# Shaping a minibinder against bacterial FabZ

FabZ, or 3-hydroxyacyl-[acyl-carrier-protein] dehydratase, catalyzes a dehydration step in bacterial fatty acid synthesis. The site addressed here spanned several β-strands, a neighboring helix and nearby loops.

The target sequence: MTTTTLDIHQILKLLPHRYPFLLVDRVLDMEKGKRITALKNVTMNEPFFNGHFPHRPVMPGVLMLEAMAQAAALLSFHSLDIVPDDNTVYYFAAIDGARFKRPVEPGDQLTLEVEIERMKAGISKFKGRALVGSELACEATLMCAMRQIN

The starting 87-residue minibinder: GVLELIFSPGGNFLGFHFNMPPEMTENTPAPEFLEAFLKQLEEAKEEFSDDEKEAFESLKKKLEDPEYRKQFEEDLKEILKEMFFNR

Modelled complex:
Amino acid sequence: MTTTTLDIHQILKLLPHRYPFLLVDRVLDMEKGKRITALKNVTMNEPFFNGHFPHRPVMPGVLMLEAMAQAAALLSFHSLDIVPDDNTVYYFAAIDGARFKRPVEPGDQLTLEVEIERMKAGISKFKGRALVGSELACEATLMCAMRQIN
Amino acid sequence: GVLELIFSPGGNFLGFHFNMPPEMTENTPAPEFLEAFLKQLEEAKEEFSDDEKEAFESLKKKLEDPEYRKQFEEDLKEILKEMFFNR
């Protein structure tokens, strides 16, 4: 079966997020109704290192969670065959059971792995993981609501 | 675990820590969940960045549409029920 990949230009058509809130650089693989693997390159130039922390740059845990939520949104659009338009598709994510296993620092490439646990009536539940290489950095359960608004 | 509710309306990140009011149950009507959600956002907004404040104002403007508000209330209630009251 074909591997679905998305470059940044395709991601920009699907997610409304822009600098500094867009946290997905590339989709490496995606299987409809099942899972997504995406990535975020973490560089010294990330705006969230300003003040976090002056002598030891560490990616805030909440932004790892947001990155996973953005990957979940991409998986949802793909799985539901929704192409967002200019009118607005709202969503929000709720997160439970977040665990942080290692710090994420400049030079790390964050792999975002998100799996669908349930999609029902526009509300979706996911299991998410963020990894650096083979090491788990973060895991959580995510939920979001996706609607077309006119 | 502690529930963090991340909200990204119109493409801006807006995360905060929602605290379920102790009087609320899975039978609480959806508008009351929304009211509590918005109240906590208002209390947190002084810590928001300019982009986060814009996202919150955009949400409030969209909630002026009754159909948008109704759908948002039901979605929010379903998410909060799953996270806080699911057995």
């Amino acid at each position: 079966m074909t591997t679905t990949t998305l470059d940044i230009h395709q991601i920009l058509k699907l997610l409304p997020h822009r600098y500094p809130f867009l946290l997905v650089d590339r989709v490496l693989d995606m299987e409809k109704g099942k899972r997504i693997t995406a990535l975020k390159n973490v560089t010294m130039n990330e705006p969230f290192f300003n003040g976090h922390f002056p002598h030891r740059p560490v990616m805030p845990g909440v932004l790892m969670l947001e990155a996973m939520a953005q990957a979940a949104a991409l998986l949802s659009f793909h799985s539901l065959d929704i192409v967002p338009d200019d009118n607005t598709v709202y969503y929000f994510a709720a997160i439970d059971g977040a665990r942080f296993k290692r710090p994420v620092e400049p030079g790390d490439q964050l792999t975002l792995e998100v799996e669908i646990e349930r999609m029902k009536a526009g509300i979706s539940k996911f299991k998410g993981r963020a990894l650096v290489g083979s090491e788990l950095a973060c895991e959580a359960t995510l939920m979001c609501a996706m609607r077309q608004i006119n | 675990g502690v529930l963090e509710l991340i909200f990204s309306p119109g493409g801006n990140f807006l995360g905060f820590h929602f605290n379920m009011p102790p009087e609320m149950t899975e039978n609480t009507p959806a508008p009351e969940f929304l009211e509590a959600f918005l109240k906590q956002l208002e209390e947190a907004k002084e810590e928001f960045s300019d982009d986060e404040k814009e996202a919150f104002e955009s949400l409030k403007k969209k909630l002026e549409d009754p159909e948008y508000r109704k759908q948002f209330e039901e979605d929010l209630k379903e998410i909060l029920k799953e996270m806080f009251f699911n057995r």

Every complex was modeled, so structures and binding outcomes alike were predictions rather than measurements. Each variant made replacements in the binder that was then the running best, and these were carried forward only if it came out ahead.

## The binder's strands and third helix

The first variant was p.Ile6Val/p.Phe7Tyr/p.Gln71Val/p.Phe72Ile. The original residues, respectively, met target Glu66, grazed Tyr91, and rested against Arg147 and Tyr90. It came out behind in the prediction. No reliable pose emerged, so contacts could not explain why.

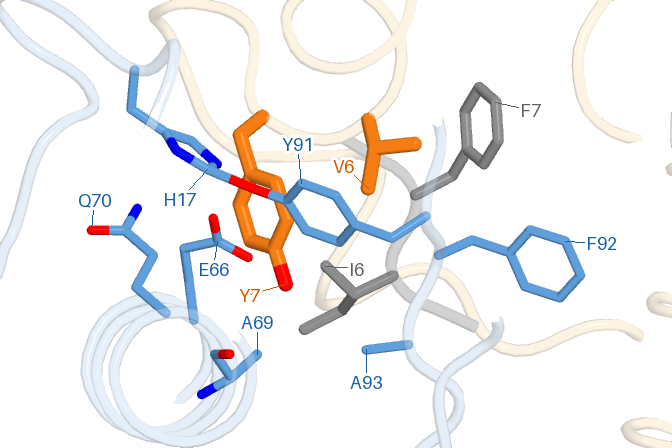
Replacements p.Ile6Val/p.Phe7Tyr overlaid on the earlier pose, with old side chains gray, new ones orange, and target residues including Glu66 and Tyr91 blue. These views use one predicted model apiece and draw its polar contacts as dashes; only those that persist from model to model count as bonds in the text.

In p.Leu3Tyr/p.Phe13Tyr/p.Ile79Met, the outgoing leucine lay against target Ala94, the phenylalanine against Glu66, and the isoleucine against Phe92 and Cys144. The combination was predicted to diminish binding. Its placement was uncertain, leaving the cause open.

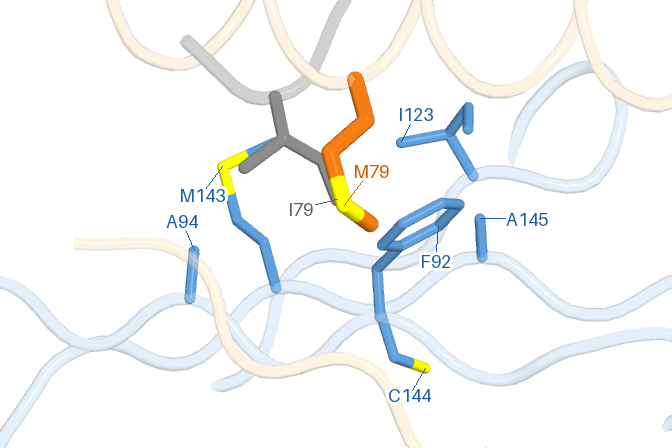
Replacement p.Ile79Met near target Phe92, Met143 and Cys144.

The single replacement p.Gly1Ser altered the binder's first residue, which brushed target Asp96. Predicted binding was about unchanged. Serine found no lasting partner, and the loss of contacts elsewhere with target Tyr90 and Cys144 apparently mattered little.

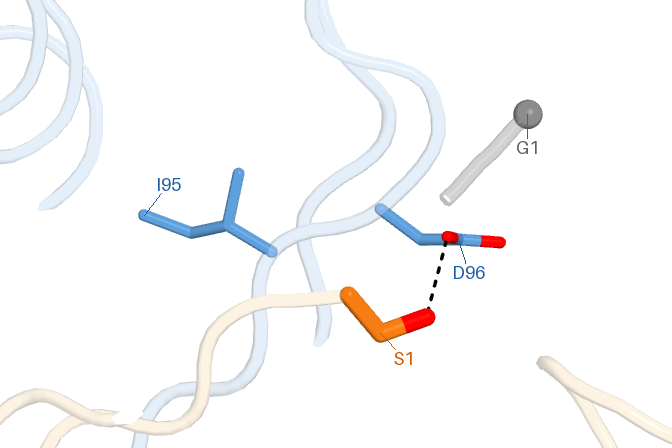
Replacement p.Gly1Ser near target Ile95 and Asp96, with the old binder overlaid on the new pose.

Next came p.Leu5Val/p.Phe13Asn/p.Asp75Lys. The leucine had grazed target Ala93 and the phenylalanine had met Glu66, while the aspartate hydrogen-bonded to Tyr90, touched Ala145 and formed a salt bridge with Arg147. The variant fell behind in the prediction, without a dependable pose. Lysine beside a positive arginine was a plausible but unisolated cause.

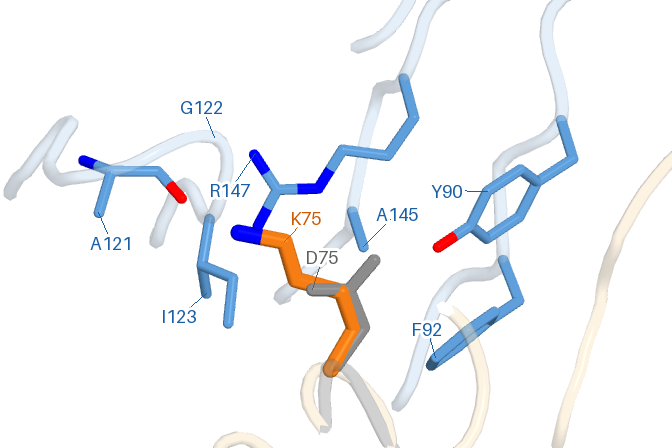
Replacement p.Asp75Lys overlaid on the earlier pose, near target Tyr90 and Arg147.

## The first strand and the target's sheet edge

Of the residues changed in p.Glu4Met/p.Gly10Asn/p.Lys62Arg, only the glutamate reached the target, skimming Val62, Ala94 and Ile95. This variant was predicted to boost binding greatly and became the running best. Methionine settled against target Phe92 and Ala94, asparagine brushed the Pro16–Arg18 loop, and arginine had no steady partner.

The pose shifted, shedding some contacts with target Glu66 and Tyr90, while binder Leu3 and Leu5 gained backbone hydrogen bonds to target Ile95 and Ala93. Removing a charge from this nonpolar patch may have let the strands pair, though no replacement was tested alone.

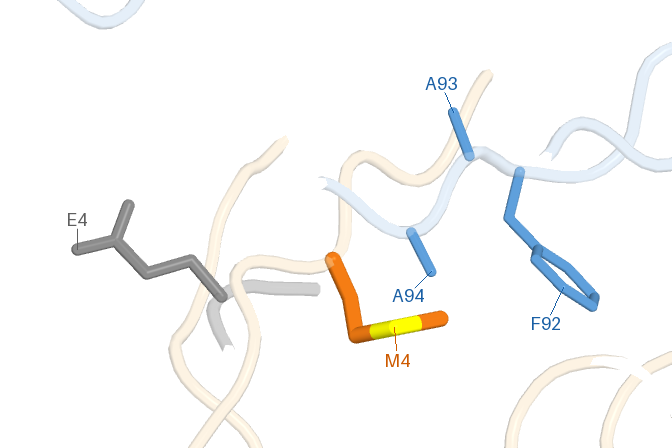
Replacement p.Glu4Met by target Phe92, Ala93 and Ala94, with the old binder overlaid on the new pose.

Variant p.Met4Ile/p.Phe7Tyr/p.Phe37Leu/p.Leu59Phe changed that methionine, a phenylalanine lying along target Tyr90–Ala93, and two helix residues without steady target contacts. It came out ahead in the prediction, and all four replacements were kept. Tyrosine preserved a backbone bond to target Tyr91 and added a hydrogen bond to Glu66. Isoleucine touched the target strand only lightly, and the helix positions stayed off the interface. The new hydroxyl may have helped, although the same replacement had been part of the losing first variant.

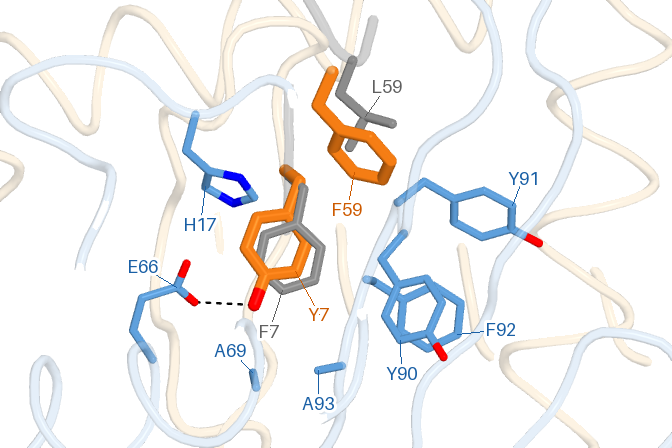
Replacements p.Phe7Tyr/p.Leu59Phe, shown with target Glu66, Tyr91 and Phe92.

With p.Leu3Val/p.Leu5Arg/p.Glu67Asp/p.Glu78Leu, two leucines resting on target Ile95 were exchanged, along with the noncontacting binder Glu67 and a glutamate against target Ile123. Predicted binding diminished sharply. The backbone bonds survived and arginine formed a salt bridge with target Glu66, but both strand positions lost their packing against Ile95, and the Ile123 contact faded. The new charge pair apparently could not offset the lost nonpolar fit.

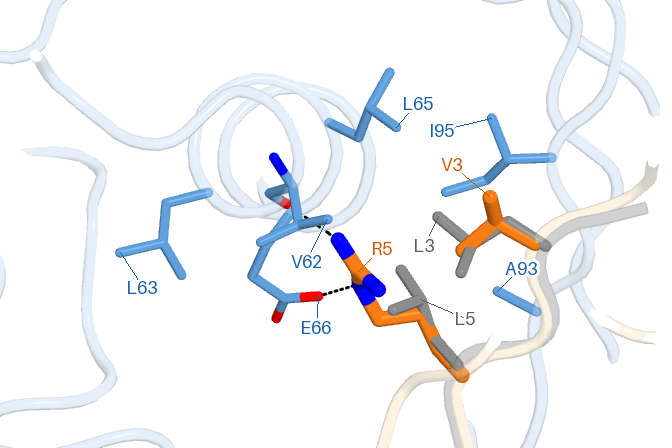
Replacements p.Leu5Arg/p.Leu3Val among target Val62, Glu66 and Ile95.

## The third helix and the hairpin

In p.Ile6Leu/p.Glu67Asp/p.Glu82Leu, the most connected outgoing residue was binder Glu82, which formed salt bridges with target Arg118 and Lys125 and touched Met143. The isoleucine only skimmed target Tyr91 and Phe92. This set came out behind in the prediction. Binder Leu82 retained the methionine contact but could not pair with either positive charge, a likely cost.

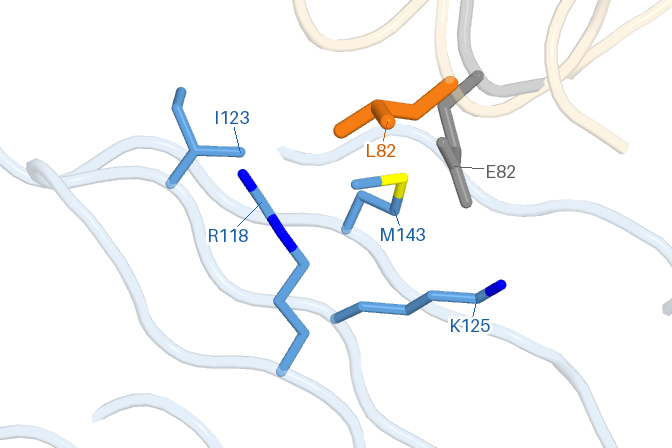
Replacement p.Glu82Leu facing target Arg118, Lys125 and Met143.

Variant p.Leu5Met/p.Asn10Tyr/p.Met83Leu replaced a leucine on target Ile95, an asparagine brushing the Pro16–Phe21 loop, and a methionine spanning Ala94–Asp96 and Met143. The prediction came out about level, so the running best stood. Binder Met5 reached more of the target, including Val62 and Glu66, while binder Tyr10 and Leu83 reached less. Gains and losses may have canceled.

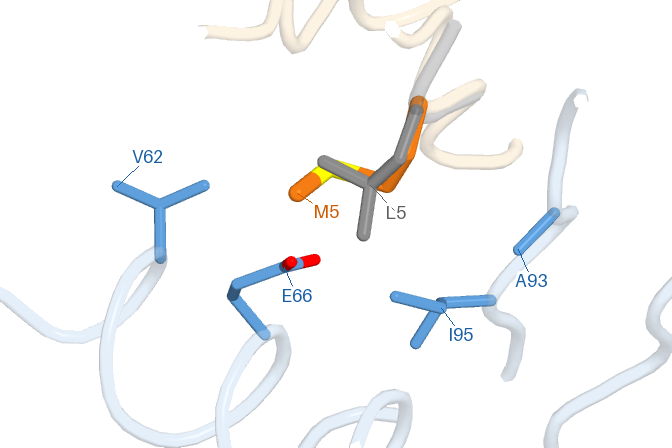
Replacement p.Leu5Met among target Val62, Glu66, Ala93 and Ile95.

On the second strand, p.Leu14Val shortened a side chain with no lasting target contact. It was predicted to boost binding and joined the running best. Valine also stayed off the interface, but binder Ile4 settled against target Ala94, while binder Arg87 lost its salt bridge to target Asp96. The effect was presumably indirect, perhaps reflecting valine's preference for β-strands.

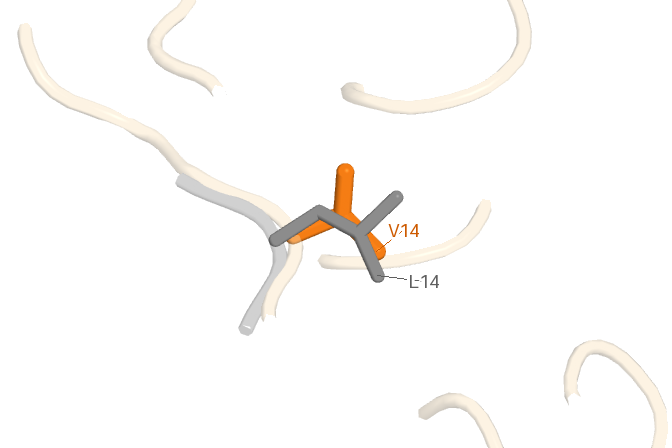
Replacement p.Leu14Val, with no target residue close enough to draw.

Before p.Asn10His/p.Phe72Tyr/p.Glu78Val, the asparagine grazed the target loop, the phenylalanine lay against target Tyr91 and Phe92, and the glutamate met Ile123. The variant landed far behind in the prediction. Both helix positions kept their partners, and histidine brushed only target Phe21. However, binder Tyr7 lost its backbone bond and Ile4 its packing, suggesting that disturbed strand pairing outweighed the contacts gained elsewhere.

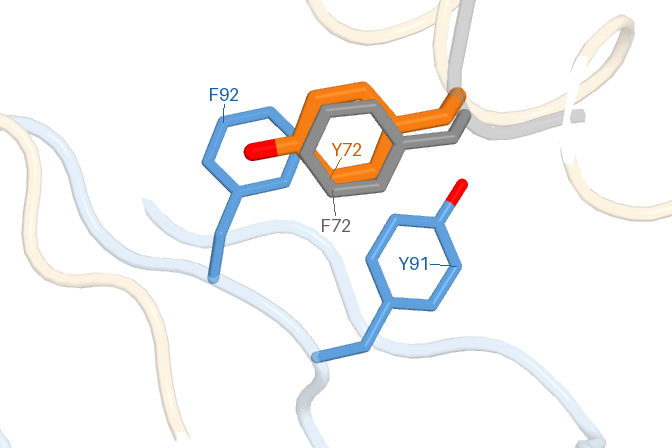
Replacement p.Phe72Tyr against target Tyr91 and Phe92.

## The hairpin beside target Glu66

Variant p.Tyr7Phe/p.Ser8Asn/p.Asn10Gly/p.Asn12His changed the tyrosine bonded to target Glu66, a noncontacting serine, the loop-grazing asparagine and another asparagine against target Phe21. It was predicted to diminish binding greatly. Phenylalanine retained the packing and backbone bond, and histidine still met target Phe21, but the Glu66 hydrogen bond vanished. That fitted a useful role for the hydroxyl, though glycine may also have loosened the binder's turn.

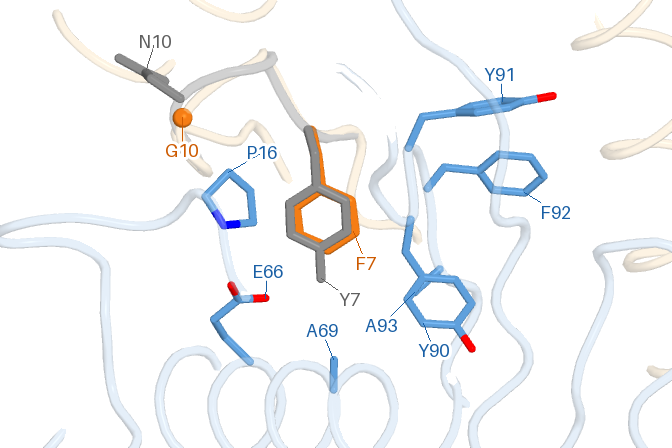
Replacements p.Tyr7Phe/p.Asn10Gly near target Pro16, Glu66 and Tyr91.

By itself, p.Ile4Asn exchanged the side chain resting on target Ala94 for a polar one of similar size. It came out far behind in the prediction. Asparagine hydrogen-bonded to target Glu66, while neighboring binder Leu5 lost its backbone bond to target Ala93 and its contact with Ile95. A nonpolar residue at binder position 4 therefore seemed to help keep the strands aligned.

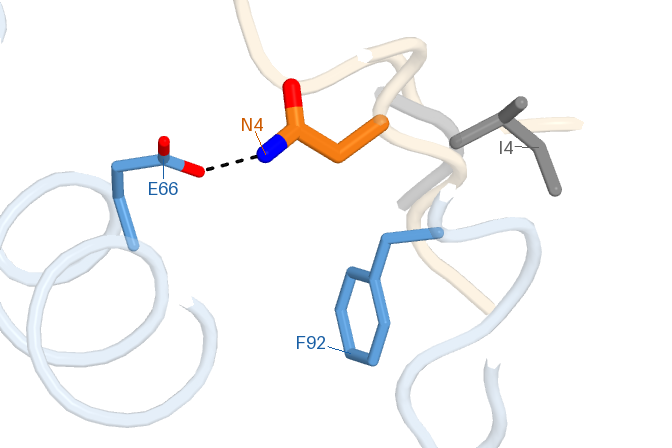
Replacement p.Ile4Asn near target Glu66 and Phe92, with the old binder overlaid on the new pose.

The same isoleucine changed in p.Ile4Trp/p.Leu5Gln/p.Asn10Asp, together with the leucine against target Glu66 and Ile95 and the asparagine by the loop. Predicted binding diminished steeply. Tryptophan covered target Phe92 and Ala94, but glutamine kept only the backbone bond, and aspartate merely skimmed the loop. Losing leucine's hydrophobic contacts probably contributed, and tryptophan's bulk may have too.

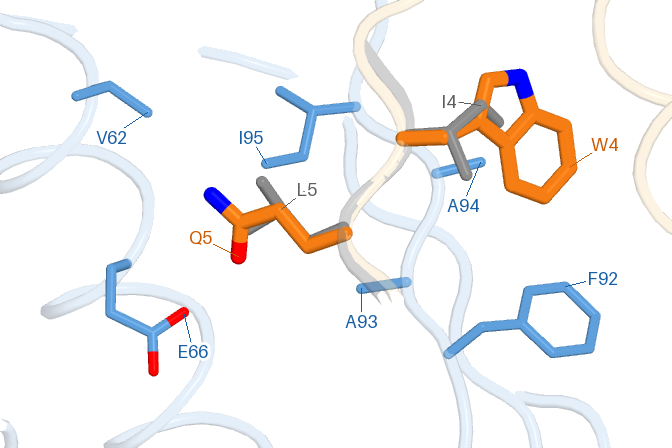
Replacements p.Leu5Gln/p.Ile4Trp beside target Glu66, Phe92, Ala94 and Ile95.

Replacement p.Ser8Ala removed a hydroxyl from a residue with no steady target partner. The prediction hardly moved, and serine stayed. Alanine made no lasting contact either, suggesting that the hydroxyl was dispensable.

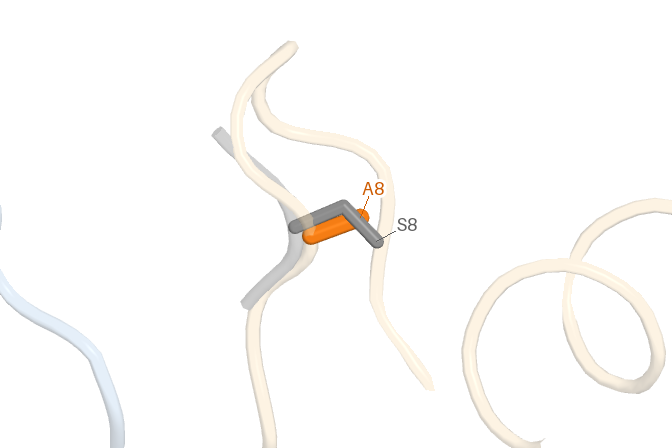
Replacement p.Ser8Ala, with no target residue near enough to show.

## The binder's turn and the target's loop

In p.Asn10Lys/p.Asp50Pro/p.Arg62Gln, only the asparagine had touched the target, lightly, at Pro16–Arg18 and Phe21. The variant came out behind in the prediction. Lysine still skimmed that loop and the others remained uninvolved, but binder Gln71 lost a hydrogen bond to target Tyr91. The contacts offered little explanation, though proline might have strained the binder's second helix.

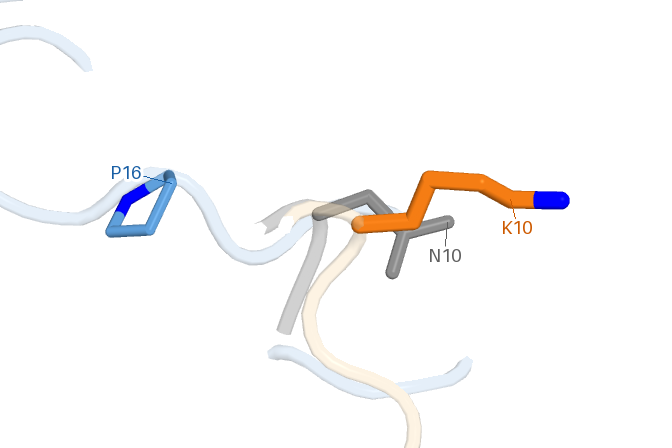
Replacement p.Asn10Lys beside target Pro16.

Variant p.Tyr7Asp/p.Gly11Ala/p.Tyr68Met/p.Glu82Ile replaced the tyrosine bonded to target Glu66, a glycine grazing His17 and Phe21, a tyrosine against Tyr91 and Ile149, and the glutamate paired with Arg118 and Lys125. It was predicted to diminish binding severely. Although aspartate and alanine both engaged target His17, the aspartate put negative charge beside Glu66, and isoleucine abolished the glutamate's salt bridges. Several helix contacts with target Tyr91 also disappeared. Poorer charge matching at both sites probably contributed.

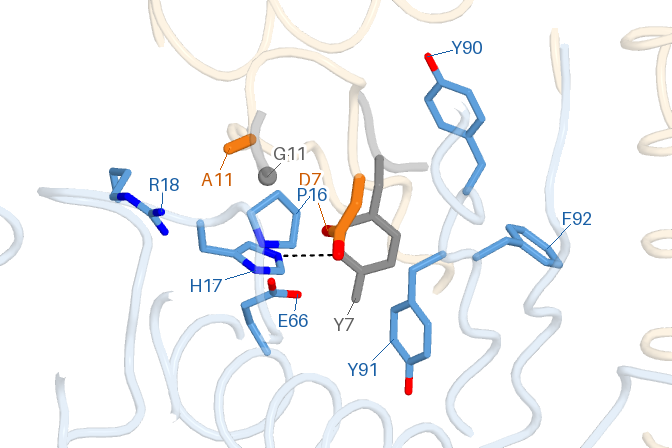
Replacements p.Tyr7Asp/p.Gly11Ala near target His17, Glu66 and Tyr91.

For p.Leu3Met/p.Gly11Thr/p.Gln71Asp, the old leucine paired with target Ile95, the glycine brushed the loop, and the glutamine met Tyr91 and Arg147. The prediction put this variant behind. Methionine kept leucine's contacts, threonine reached target Pro16 and His17, and aspartate gained a salt bridge to Arg147. These additions did not explain the result, though binder Ile4's lost contact with target Ala94 offered a clue.

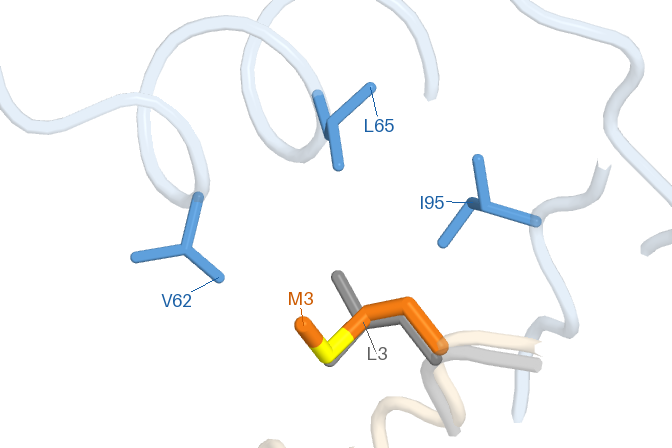
Replacement p.Leu3Met near target Val62, Leu65 and Ile95.

Replacement p.Asn12Leu changed a polar residue lying against target Phe21. It was predicted to diminish binding. Leucine met the same ring, and binder Arg87 regained its salt bridge to target Asp96, so the contacts left the decline unexplained.

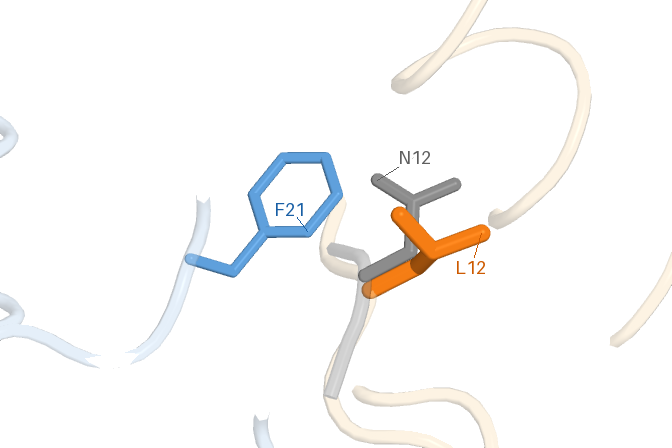
Replacement p.Asn12Leu against target Phe21.

## The whole interface

The overall best design carried p.Glu4Ile/p.Phe7Tyr/p.Gly10Asn/p.Leu14Val/p.Phe37Leu/p.Leu59Phe/p.Lys62Arg. It came out far ahead of the start in the prediction, with a confidently modeled interface.

Its sequence: GVLILIYSPNGNFVGFHFNMPPEMTENTPAPEFLEALLKQLEEAKEEFSDDEKEAFESFKKRLEDPEYRKQFEEDLKEILKEMFFNR

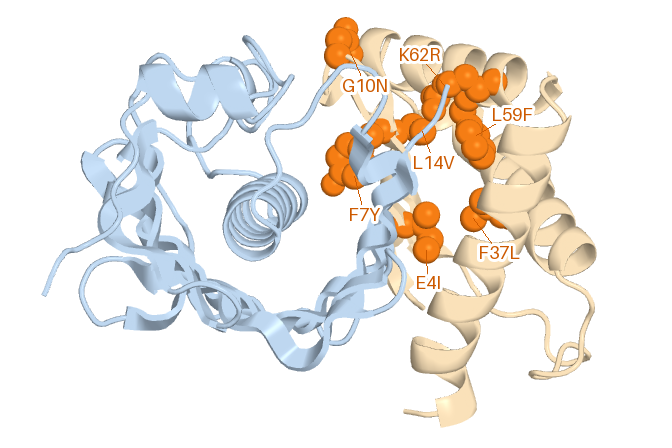
The final complex, with the target pale blue, the binder pale orange, and side chains differing from the start as orange spheres.

The predictions favored a binder strand paired with the target's sheet edge, with binder positions 3, 5 and 7 making backbone bonds to target Ile95, Ala93 and Tyr91. Nonpolar side chains suited binder positions 3 to 5, most clearly at position 4, and tyrosine at position 7 combined packing with a hydrogen bond to target Glu66. Binder Asn12 was preferred to leucine against target Phe21, and binder Val14 helped without steady target contact.

On the binder's third helix, the favored design placed hydrophobic Phe72, Leu76 and Ile79 over target Phe92, and binder Met83 against target Ile95 and Met143. Acidic binder residues flanked them, Asp75 pairing with target Arg147 and Glu82 with target Arg118 and Lys125.

The predictions disfavored asparagine at binder position 4 and, in combined variants, polar or charged residues at 5, negative charge at 7, and loss of the acids at 75 or 82. An added salt bridge or side-chain hydrogen bond did not rescue designs that gave up the strand's pairing or its nonpolar packing.